# Reading a Greasy Helix: Nanobody Changes Against Tmel_0100

The residue to notice first on this target is a glutamate. It sits on a helix whose exposed face is otherwise mostly phenylalanine, methionine and leucine, so it offers a binder one strong charge in a largely greasy surface. The target is the putative regulatory protein Tmel_0100, and the binder is a nanobody, a single antibody domain that reaches out with three loops, CDR1 to CDR3. Every structure and every outcome below was computed, not measured at the bench.

Target sequence: MFGLINIGFGNVIAGDRIVAIVNPESAPLKRLKEDAKEEGKLIDATYGRKTRAILISDSNHIILSAIQPETIAQRFMQSFFEIEEQLERIRRKG

Starting binder sequence: DVQLQASGGGSVQAGGSLRLSCVASQNVFNGIGAGWYRQVPGSQRERVALIIANVLYYAGSVEGRFTISRDNAKNSIYLQMNNLKPEDSAVYYCRAIDRSDYWGQGTQVTVSS

Residues are numbered sequentially along each chain as shown, not by an antibody scheme.

The glutamate is the target's Glu84. In the starting model, the binder's Arg47 and Arg95 formed salt bridges with it, and the binder's Tyr37 added a hydrogen bond. Around this charged centre, Ile32, Leu50, Ile52 and Ile97 of the binder lay against the target's Phe80. CDR2 ran on towards a target strand, where the side chain of Asn54 hydrogen-bonded to the backbone of Val19. In each design below, one or two changes were made to the parent sequence, meaning the best design so far.

## Tryptophan in place of Asp101

Asp101 sits in CDR3, where it rested against the target's Leu87. The change swapped a small, charged side chain for a large aromatic one. Judged against the parent sequence, the tryptophan variant's predicted hold on the target was neither firmer nor looser, so the parent stayed as it was. Trp101 kept Leu87 and added the target's Met1. The extra greasy contact perhaps only offset the loss of the acid.

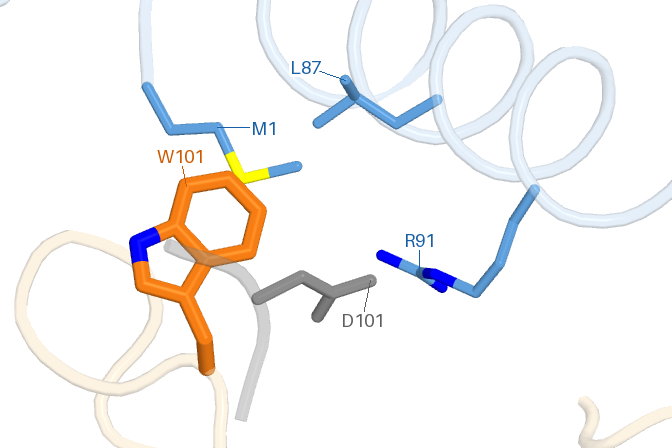
Tryptophan in place of Asp101, with the old side chain in gray, the new one in orange and the target's Met1, Leu87 and Arg91 in blue. Only one of the repeated predictions is pictured each time, with dashes for its possible hydrogen bonds; a bond that most other predictions lack is treated as absent in the text.

## Threonine in place of Ala53

Ala53, in CDR2, touched the target's Phe76 with its single methyl group. Threonine is slightly larger and carries a hydroxyl. Predicted binding after threonine in place of Ala53 was better than that of the parent sequence, and the change was carried forward. Thr53 kept Phe76 and reached the target's Val19. Next door, Asn54 now hydrogen-bonded to the backbone of Ile21 and touched Ala20. The added bulk probably filled space near the strand.

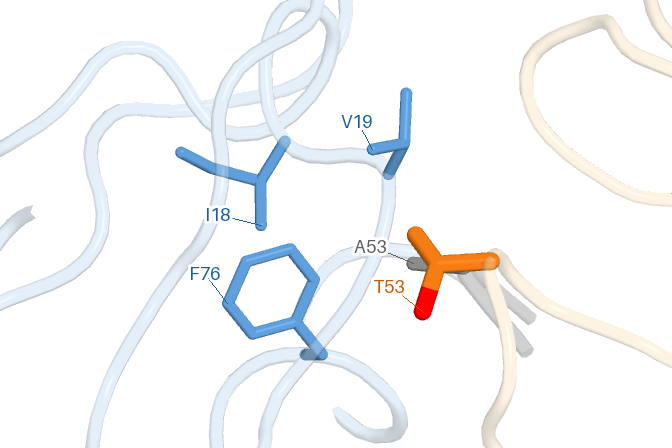
Threonine in place of Ala53, near the target's Ile18, Val19 and Phe76.

## Phenylalanine in place of Leu56 and Arg95

This design had two changes. Leu56, in CDR2, only grazed the target's Met77. Arg95, in CDR3, held the salt bridge to Glu84, though it also lay near a like charge, the target's Arg91. For the double variant, the predicted strength of binding shrank greatly, and the parent was kept. The model gave no trustworthy placement, so there are no new contacts to read. Phenylalanine cannot pair with Glu84, which may be part of the reason, but the two changes cannot be separated here.

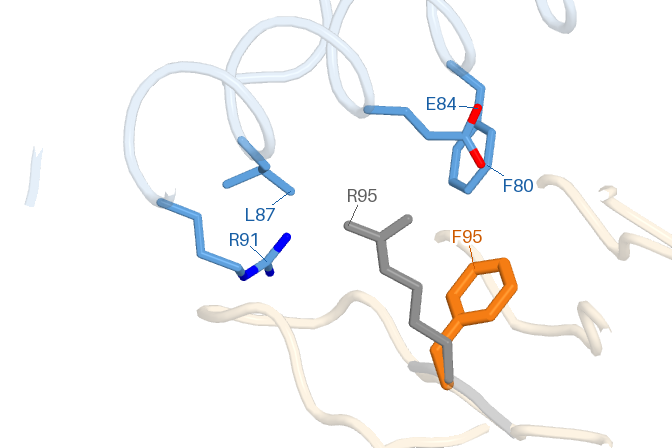
Phenylalanine in place of Arg95, laid onto the earlier design's pose, with the target's Phe80, Glu84, Leu87 and Arg91.

## Isoleucine in place of Arg95

Here Arg95 was changed alone, again putting its salt bridge with the target's Glu84 at stake. After isoleucine in place of Arg95, the affinity for the target was predicted to be much lower, and the parent was unchanged. Once more the binder could not be placed reliably. This single change shows that losing the arginine is enough to undo the prediction. The likely reason is charge: a greasy side chain leaves Glu84 with one partner fewer.

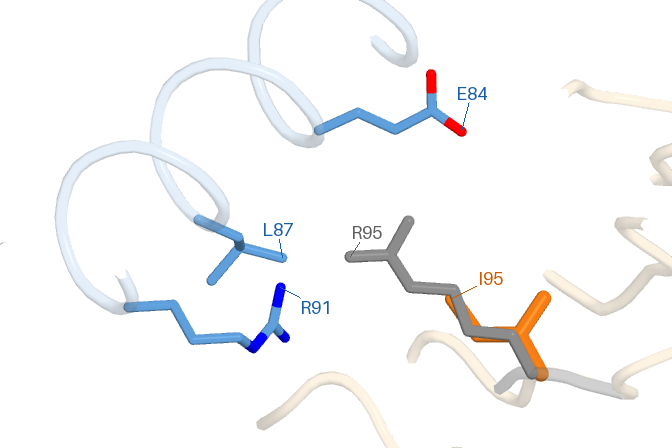
Isoleucine in place of Arg95, laid onto the earlier design's pose, with the target's Glu84, Leu87 and Arg91.

## Isoleucine in place of Leu50

Leu50 opens CDR2 and lay against the target's Phe80. Isoleucine has the same number of carbons, but branches closer to the backbone. The binder carrying isoleucine in place of Leu50 was predicted to outperform the parent sequence, and it became the new parent. Ile50 held Phe80 and also reached the target's Met77. Ile32 let go of Phe80, and Arg47 lost some packing on Glu84. The altered branching probably suits the groove between Met77 and Phe80 better.

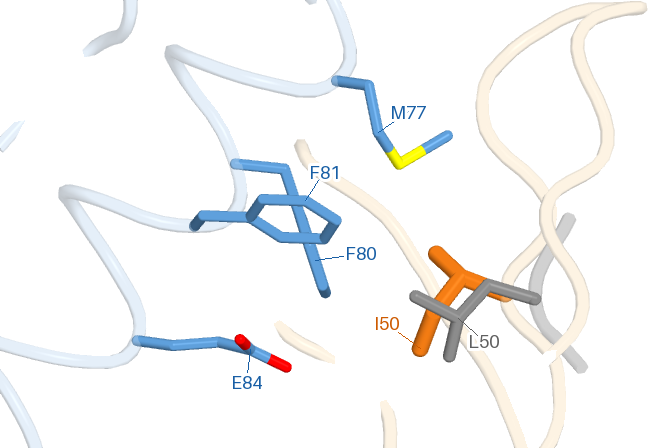
Isoleucine in place of Leu50, with the target's Met77, Phe80, Phe81 and Glu84.

## Tyrosine in place of Leu56, valine in place of Tyr57

These neighbours in CDR2 changed together. Leu56 brushed the target's Met77, while Tyr57 lay across Met77 and Phe81. As a variant of the parent sequence, this design was predicted to be a much weaker binder, and it was not kept. No dependable pose came back. Valine is far smaller than tyrosine and has no ring to cover Met77 and Phe81, a plausible cause, though the change at 56 may have contributed.

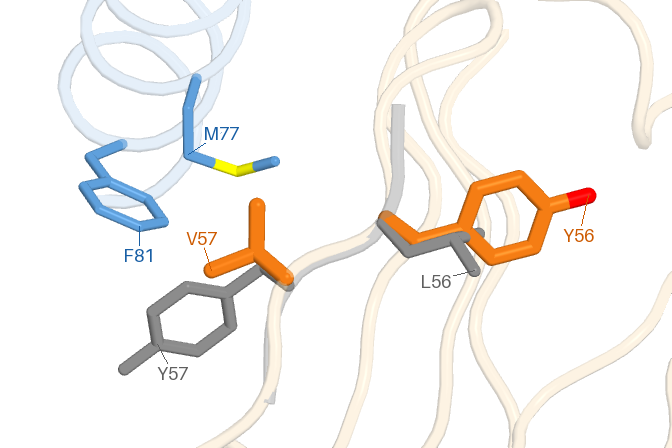
Valine in place of Tyr57 and tyrosine in place of Leu56, laid onto the earlier design's pose, with the target's Met77 and Phe81.

## Serine in place of Asn30, tyrosine in place of Asp98

Asn30, in CDR1, came only marginally near the target's Asp16, and Asp98, in CDR3, had no lasting contact. Judged against the parent sequence, the double variant's hold on the target was predicted to be looser, and the parent stood. Yet Tyr98 now lay on the target's Val19, which Ser30 just reached. Ile32 exchanged Ile83 for Phe2 and Phe76. These contacts do not explain the loss, and the two changes cannot be told apart.

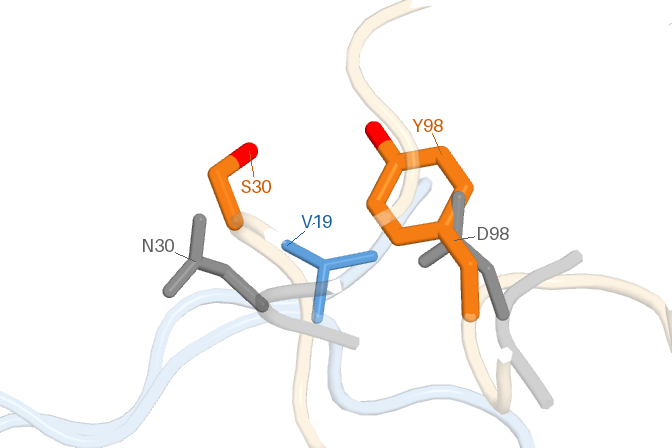
Tyrosine in place of Asp98 and serine in place of Asn30, with the old binder laid onto the new pose and the target's Val19 drawn.

## Aspartate in place of Tyr57

Tyr57 was tested alone, still resting on the target's Met77 and Phe81. Predicted binding after aspartate in place of Tyr57 was worse than that of the parent sequence, which was retained. Asp57 stayed beside the same two residues, but the whole pose shifted, and Thr53 traded Val19 and Phe76 for Ile21. A negative charge is a poor match for methionine and phenylalanine, which probably accounts for the setback.

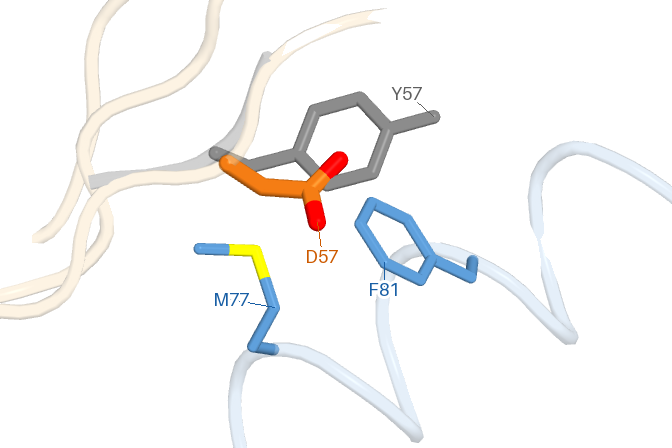
Aspartate in place of Tyr57, with the old binder laid onto the new pose and the target's Met77 and Phe81 drawn.

## Tryptophan in place of Leu56

Leu56 had only its slight touch on the target's Met77, so there seemed little to lose. For the tryptophan variant, the predicted strength of binding shrank, and the parent remained. Trp56 settled against nothing on the target. Meanwhile, Ile50 lost Met77, and both Ile52 and Thr53 lost Phe76, although Ile32 regained Phe80. The bulky ring may have disturbed the neighbouring CDR2 contacts without earning one of its own.

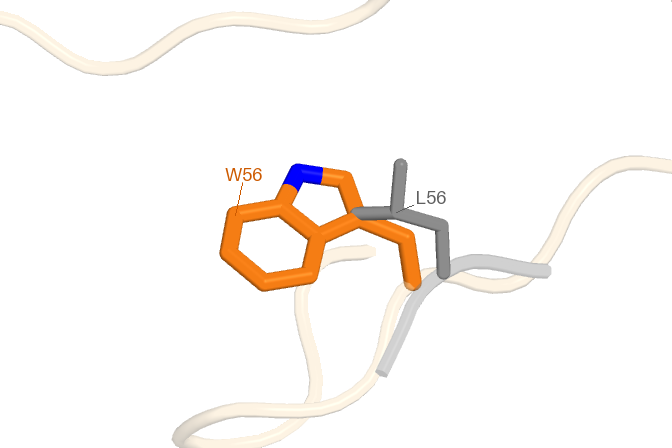
Tryptophan in place of Leu56, where no target residue is close enough to be drawn.

## Phenylalanine in place of Tyr57

This change removed only the hydroxyl of Tyr57 and kept the ring that covered the target's Met77 and Phe81. After phenylalanine in place of Tyr57, the affinity for the target was predicted to be lower, and the parent was kept. Phe57 held both residues. Elsewhere, Thr53 lost Phe76 and Ile97 lost Ile83, while Ile32 gained Phe2 and Phe80. The model showed no hydrogen bond from the tyrosine to the target, so the contacts do not make clear why the hydroxyl mattered.

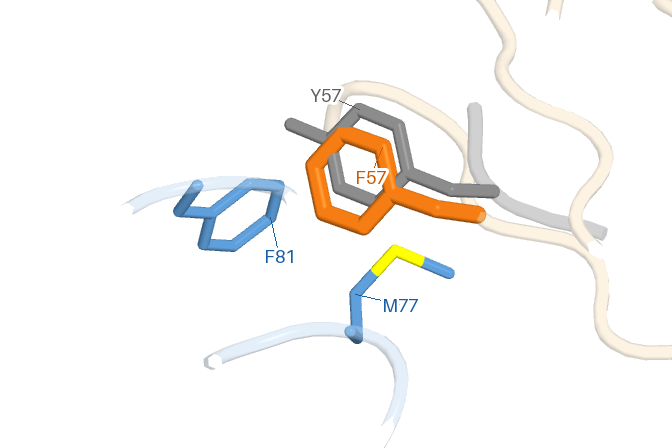
Phenylalanine in place of Tyr57, with the target's Met77 and Phe81.

## Arginine in place of Ile52, alanine in place of Thr53

Ile52 packed on the target's Phe76, Met77 and Phe80, and Thr53 on Ile18, Val19 and Phe76. The second change restored the original alanine. The binder carrying both was predicted to outperform the parent sequence and became the new parent. The side chain of Arg52 hydrogen-bonded to the backbone of Phe76 while still lying on Phe76 and Phe80; Ala53 kept only Val19. Arginine can combine polar and greasy contact, a likely advantage, but the pair was never split.

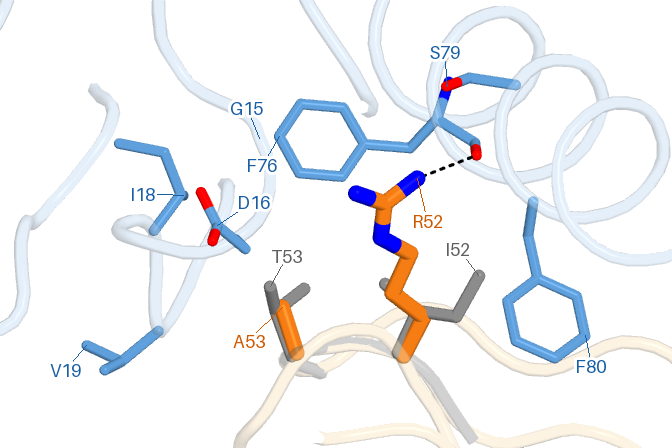
Arginine in place of Ile52 and alanine in place of Thr53, with the target's Gly15, Asp16, Ile18, Val19, Phe76, Ser79 and Phe80.

## Asparagine in place of Asp101

Asp101 still rested on the target's Leu87. Asparagine is almost the same size but has no charge. As a variant of the parent sequence, this design was predicted to be an equally effective binder, so the parent did not change. Asn101 kept the contact with Leu87. The negative charge seems to count for little here, in keeping with the earlier tryptophan result.

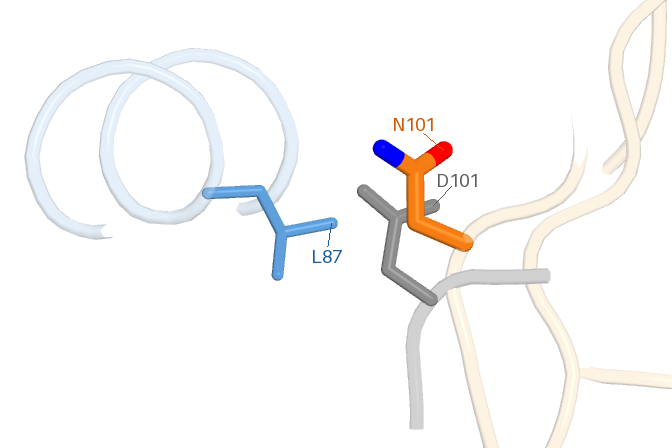
Asparagine in place of Asp101, with the target's Leu87.

## Aspartate in place of Asn54

The side chain of Asn54 hydrogen-bonded to the backbone of the target's Ile21 and packed on Ala20 and Ile21. Judged against the parent sequence, the aspartate variant's hold on the target was predicted to be looser, and the parent stood. Asp54 kept the hydrogen bond and Ala20 but lost its packing on Ile21. Placing a full negative charge beside greasy residues is a likely cost that the neutral amide avoids.

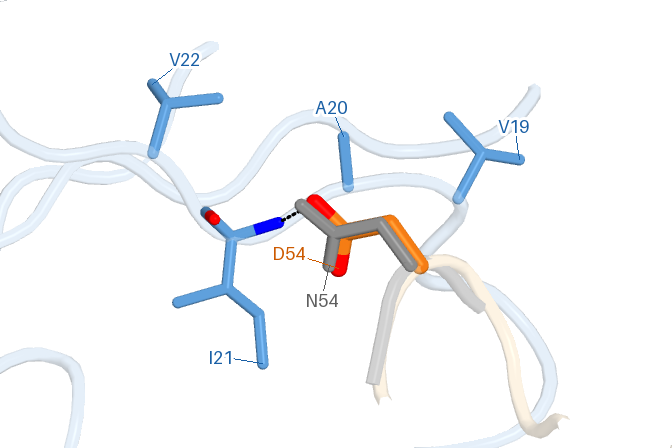
Aspartate in place of Asn54, with the target's Val19, Ala20, Ile21 and Val22.

## Valine in place of Asn54 and Leu56

Both changes put valine into CDR2: one for Asn54, with its hydrogen bond to Ile21, the other for Leu56, at the margin of Met77. Predicted binding after the two changes was far worse than that of the parent sequence, which was kept. Val54 packed on the target's Val19, Ala20 and Ile21, but the hydrogen bond was gone; Val56 remained marginal. Greasy contact apparently did not replace the polar one, though Val56 may share the blame.

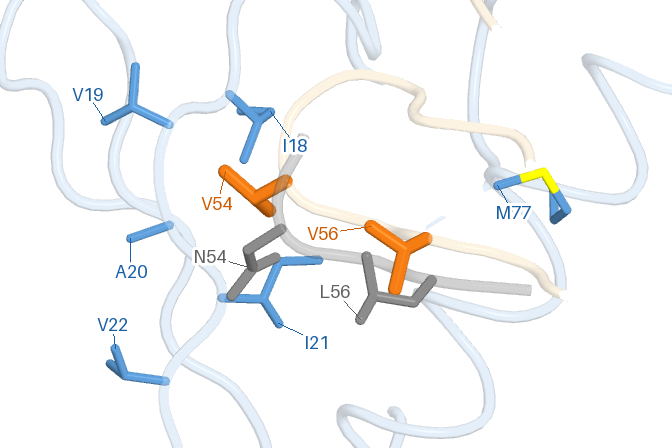
Valine in place of Asn54 and Leu56, with the target's Ile18, Val19, Ala20, Ile21, Val22 and Met77.

## Phenylalanine in place of Ile50

Ile50 lay on the target's Met77 and Phe80. For the phenylalanine variant, the predicted strength of binding shrank greatly, and the parent was unchanged. Phe50 touched Phe80 and Phe81 but gave up Met77, and in CDR3 both Ile97 and Asp101 came away from Leu87. The ring is probably too large for this position, and pushes neighbouring contacts apart.

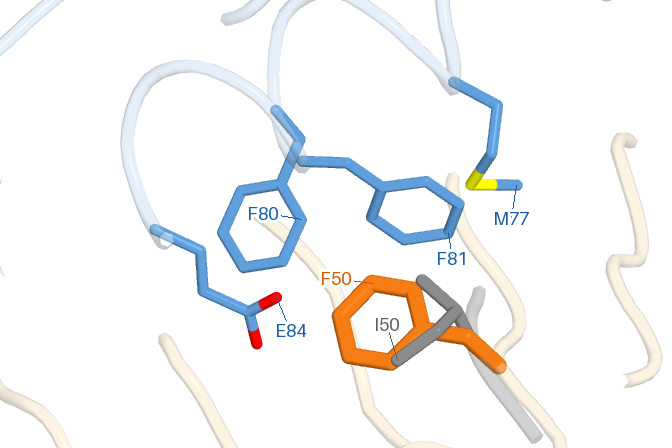
Phenylalanine in place of Ile50, with the target's Met77, Phe80, Phe81 and Glu84.

## Serine in place of Gly31, glycine in place of Asn54

Gly31, in CDR1, had no steady contact; Asn54 had its hydrogen bond to Ile21 and its packing on Ala20 and Ile21. After the two changes, the affinity for the target was predicted to be much lower, and the parent stayed. Ser31 just neared the target's Asp16, while Gly54 kept only a faint touch on Val19. Glycine has no side chain to make the lost bond, a likely factor, but Ser31 is not excluded.

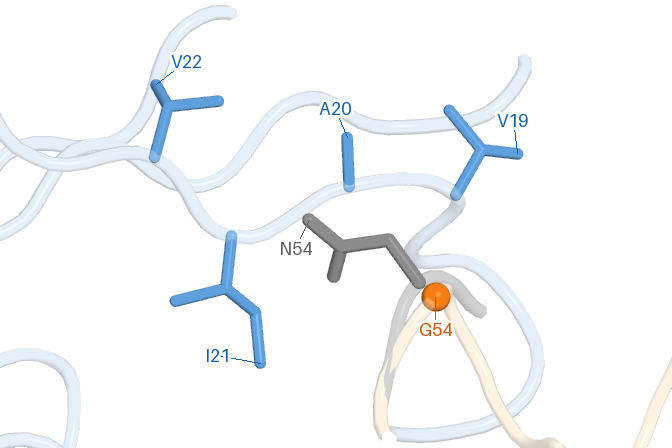
Glycine in place of Asn54, with the target's Val19, Ala20, Ile21 and Val22.

## Isoleucine in place of Val55

Val55 packed on the target's Ala73 and Met77. Isoleucine adds one carbon. The binder carrying it was predicted to match the parent sequence, which therefore remained. Ile55 kept both contacts and added Ile21 and Phe76. More contacts did not mean better predicted binding, and the model does not show what offset them.

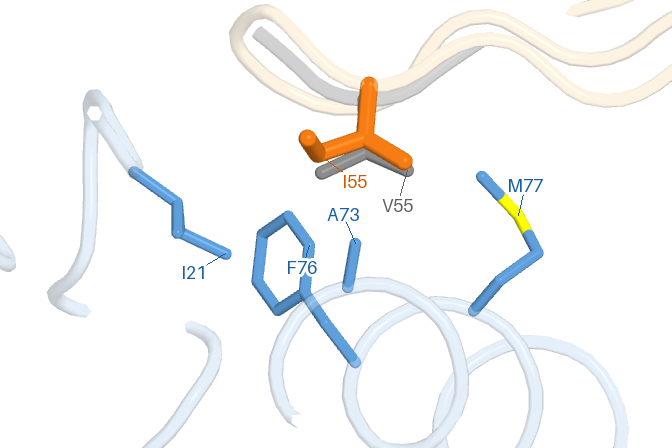
Isoleucine in place of Val55, with the target's Ile21, Ala73, Phe76 and Met77.

## Histidine in place of Ile32, methionine in place of Tyr57

Ile32, in CDR1, rested on the target's Phe80, and Tyr57 on Met77 and Phe81. As a variant of the parent sequence, this design was predicted to be a much weaker binder, and it was set aside. No reliable pose emerged. Histidine is more polar than isoleucine, and methionine lacks an aromatic ring; either could have contributed.

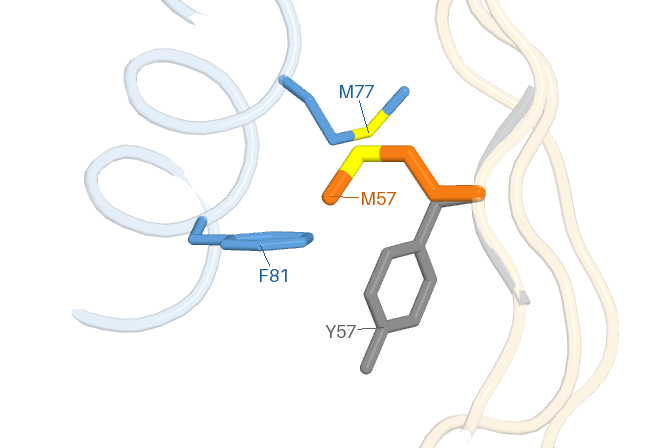
Methionine in place of Tyr57, laid onto the earlier design's pose, with the target's Met77 and Phe81.

## Leucine in place of Tyr57

This change again replaced the Tyr57 ring over the target's Met77 and Phe81, now with a greasy but non-aromatic side chain and no second change. Judged against the parent sequence, the leucine variant's hold on the target was predicted to be far looser, and the parent stood. The pose could not be trusted. Greasiness alone does not seem to be enough at 57; the flat ring probably matters too.

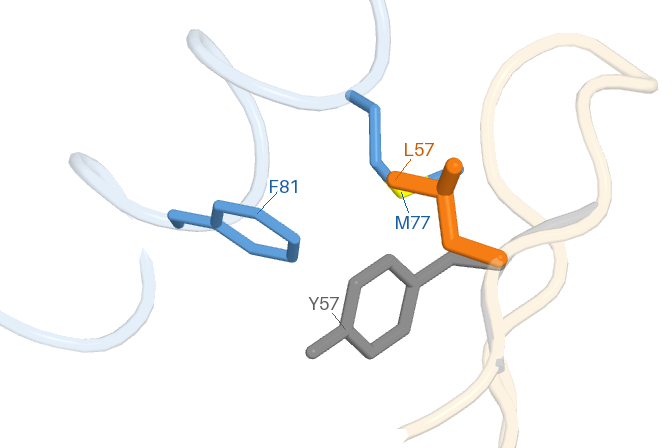
Leucine in place of Tyr57, laid onto the earlier design's pose, with the target's Met77 and Phe81.

## The best design

The best design was the one that gained Arg52 and Ala53. Since position 53 had returned to alanine, it differs from the start only by Ile50 and Arg52. It was predicted to bind far better than the starting design.

Final binder sequence: DVQLQASGGGSVQAGGSLRLSCVASQNVFNGIGAGWYRQVPGSQRERVAIIRANVLYYAGSVEGRFTISRDNAKNSIYLQMNNLKPEDSAVYYCRAIDRSDYWGQGTQVTVSS

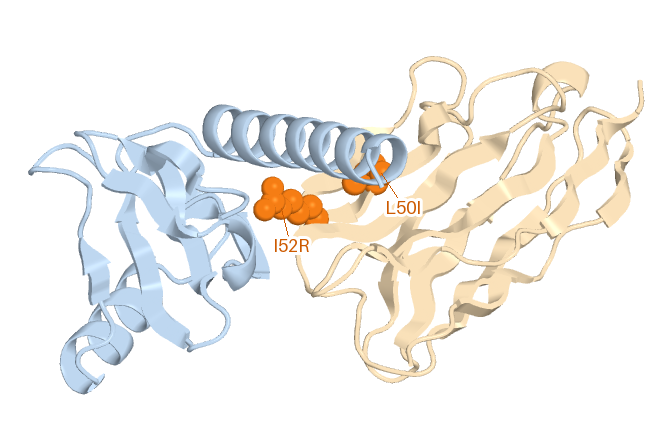
The whole final complex, with the target in pale blue, the binder in pale orange and the side chains that differ from the start as orange spheres.

## What this target wants from a binder

The predictions favor a binder that answers the charge of Glu84 and covers the greasy helix around it. Arg95 should stay: isoleucine there was enough to lose the pose. Arg47 and Tyr37 also engage Glu84, but were never varied.

Position 57 wants tyrosine. Phenylalanine and aspartate were worse and leucine far worse, while valine and methionine failed in company with other changes. Position 50 wants a compact, branched side chain: isoleucine beat leucine, and phenylalanine was far worse.

Position 54 favors asparagine, which is neutral and able to hydrogen-bond to the strand's backbone. Aspartate was worse; valine and glycine did badly, each alongside a second change. Arginine at 52 looks favorable, but it arrived together with Ala53. Threonine had beaten alanine at 53 while isoleucine was at 52, so the best partner for Arg52 remains open.

Positions 55 and 101 are tolerant of the changes tried. At 56, tryptophan is best avoided. Above all, the predictions caution against counting contacts: new ones often appeared without any predicted gain.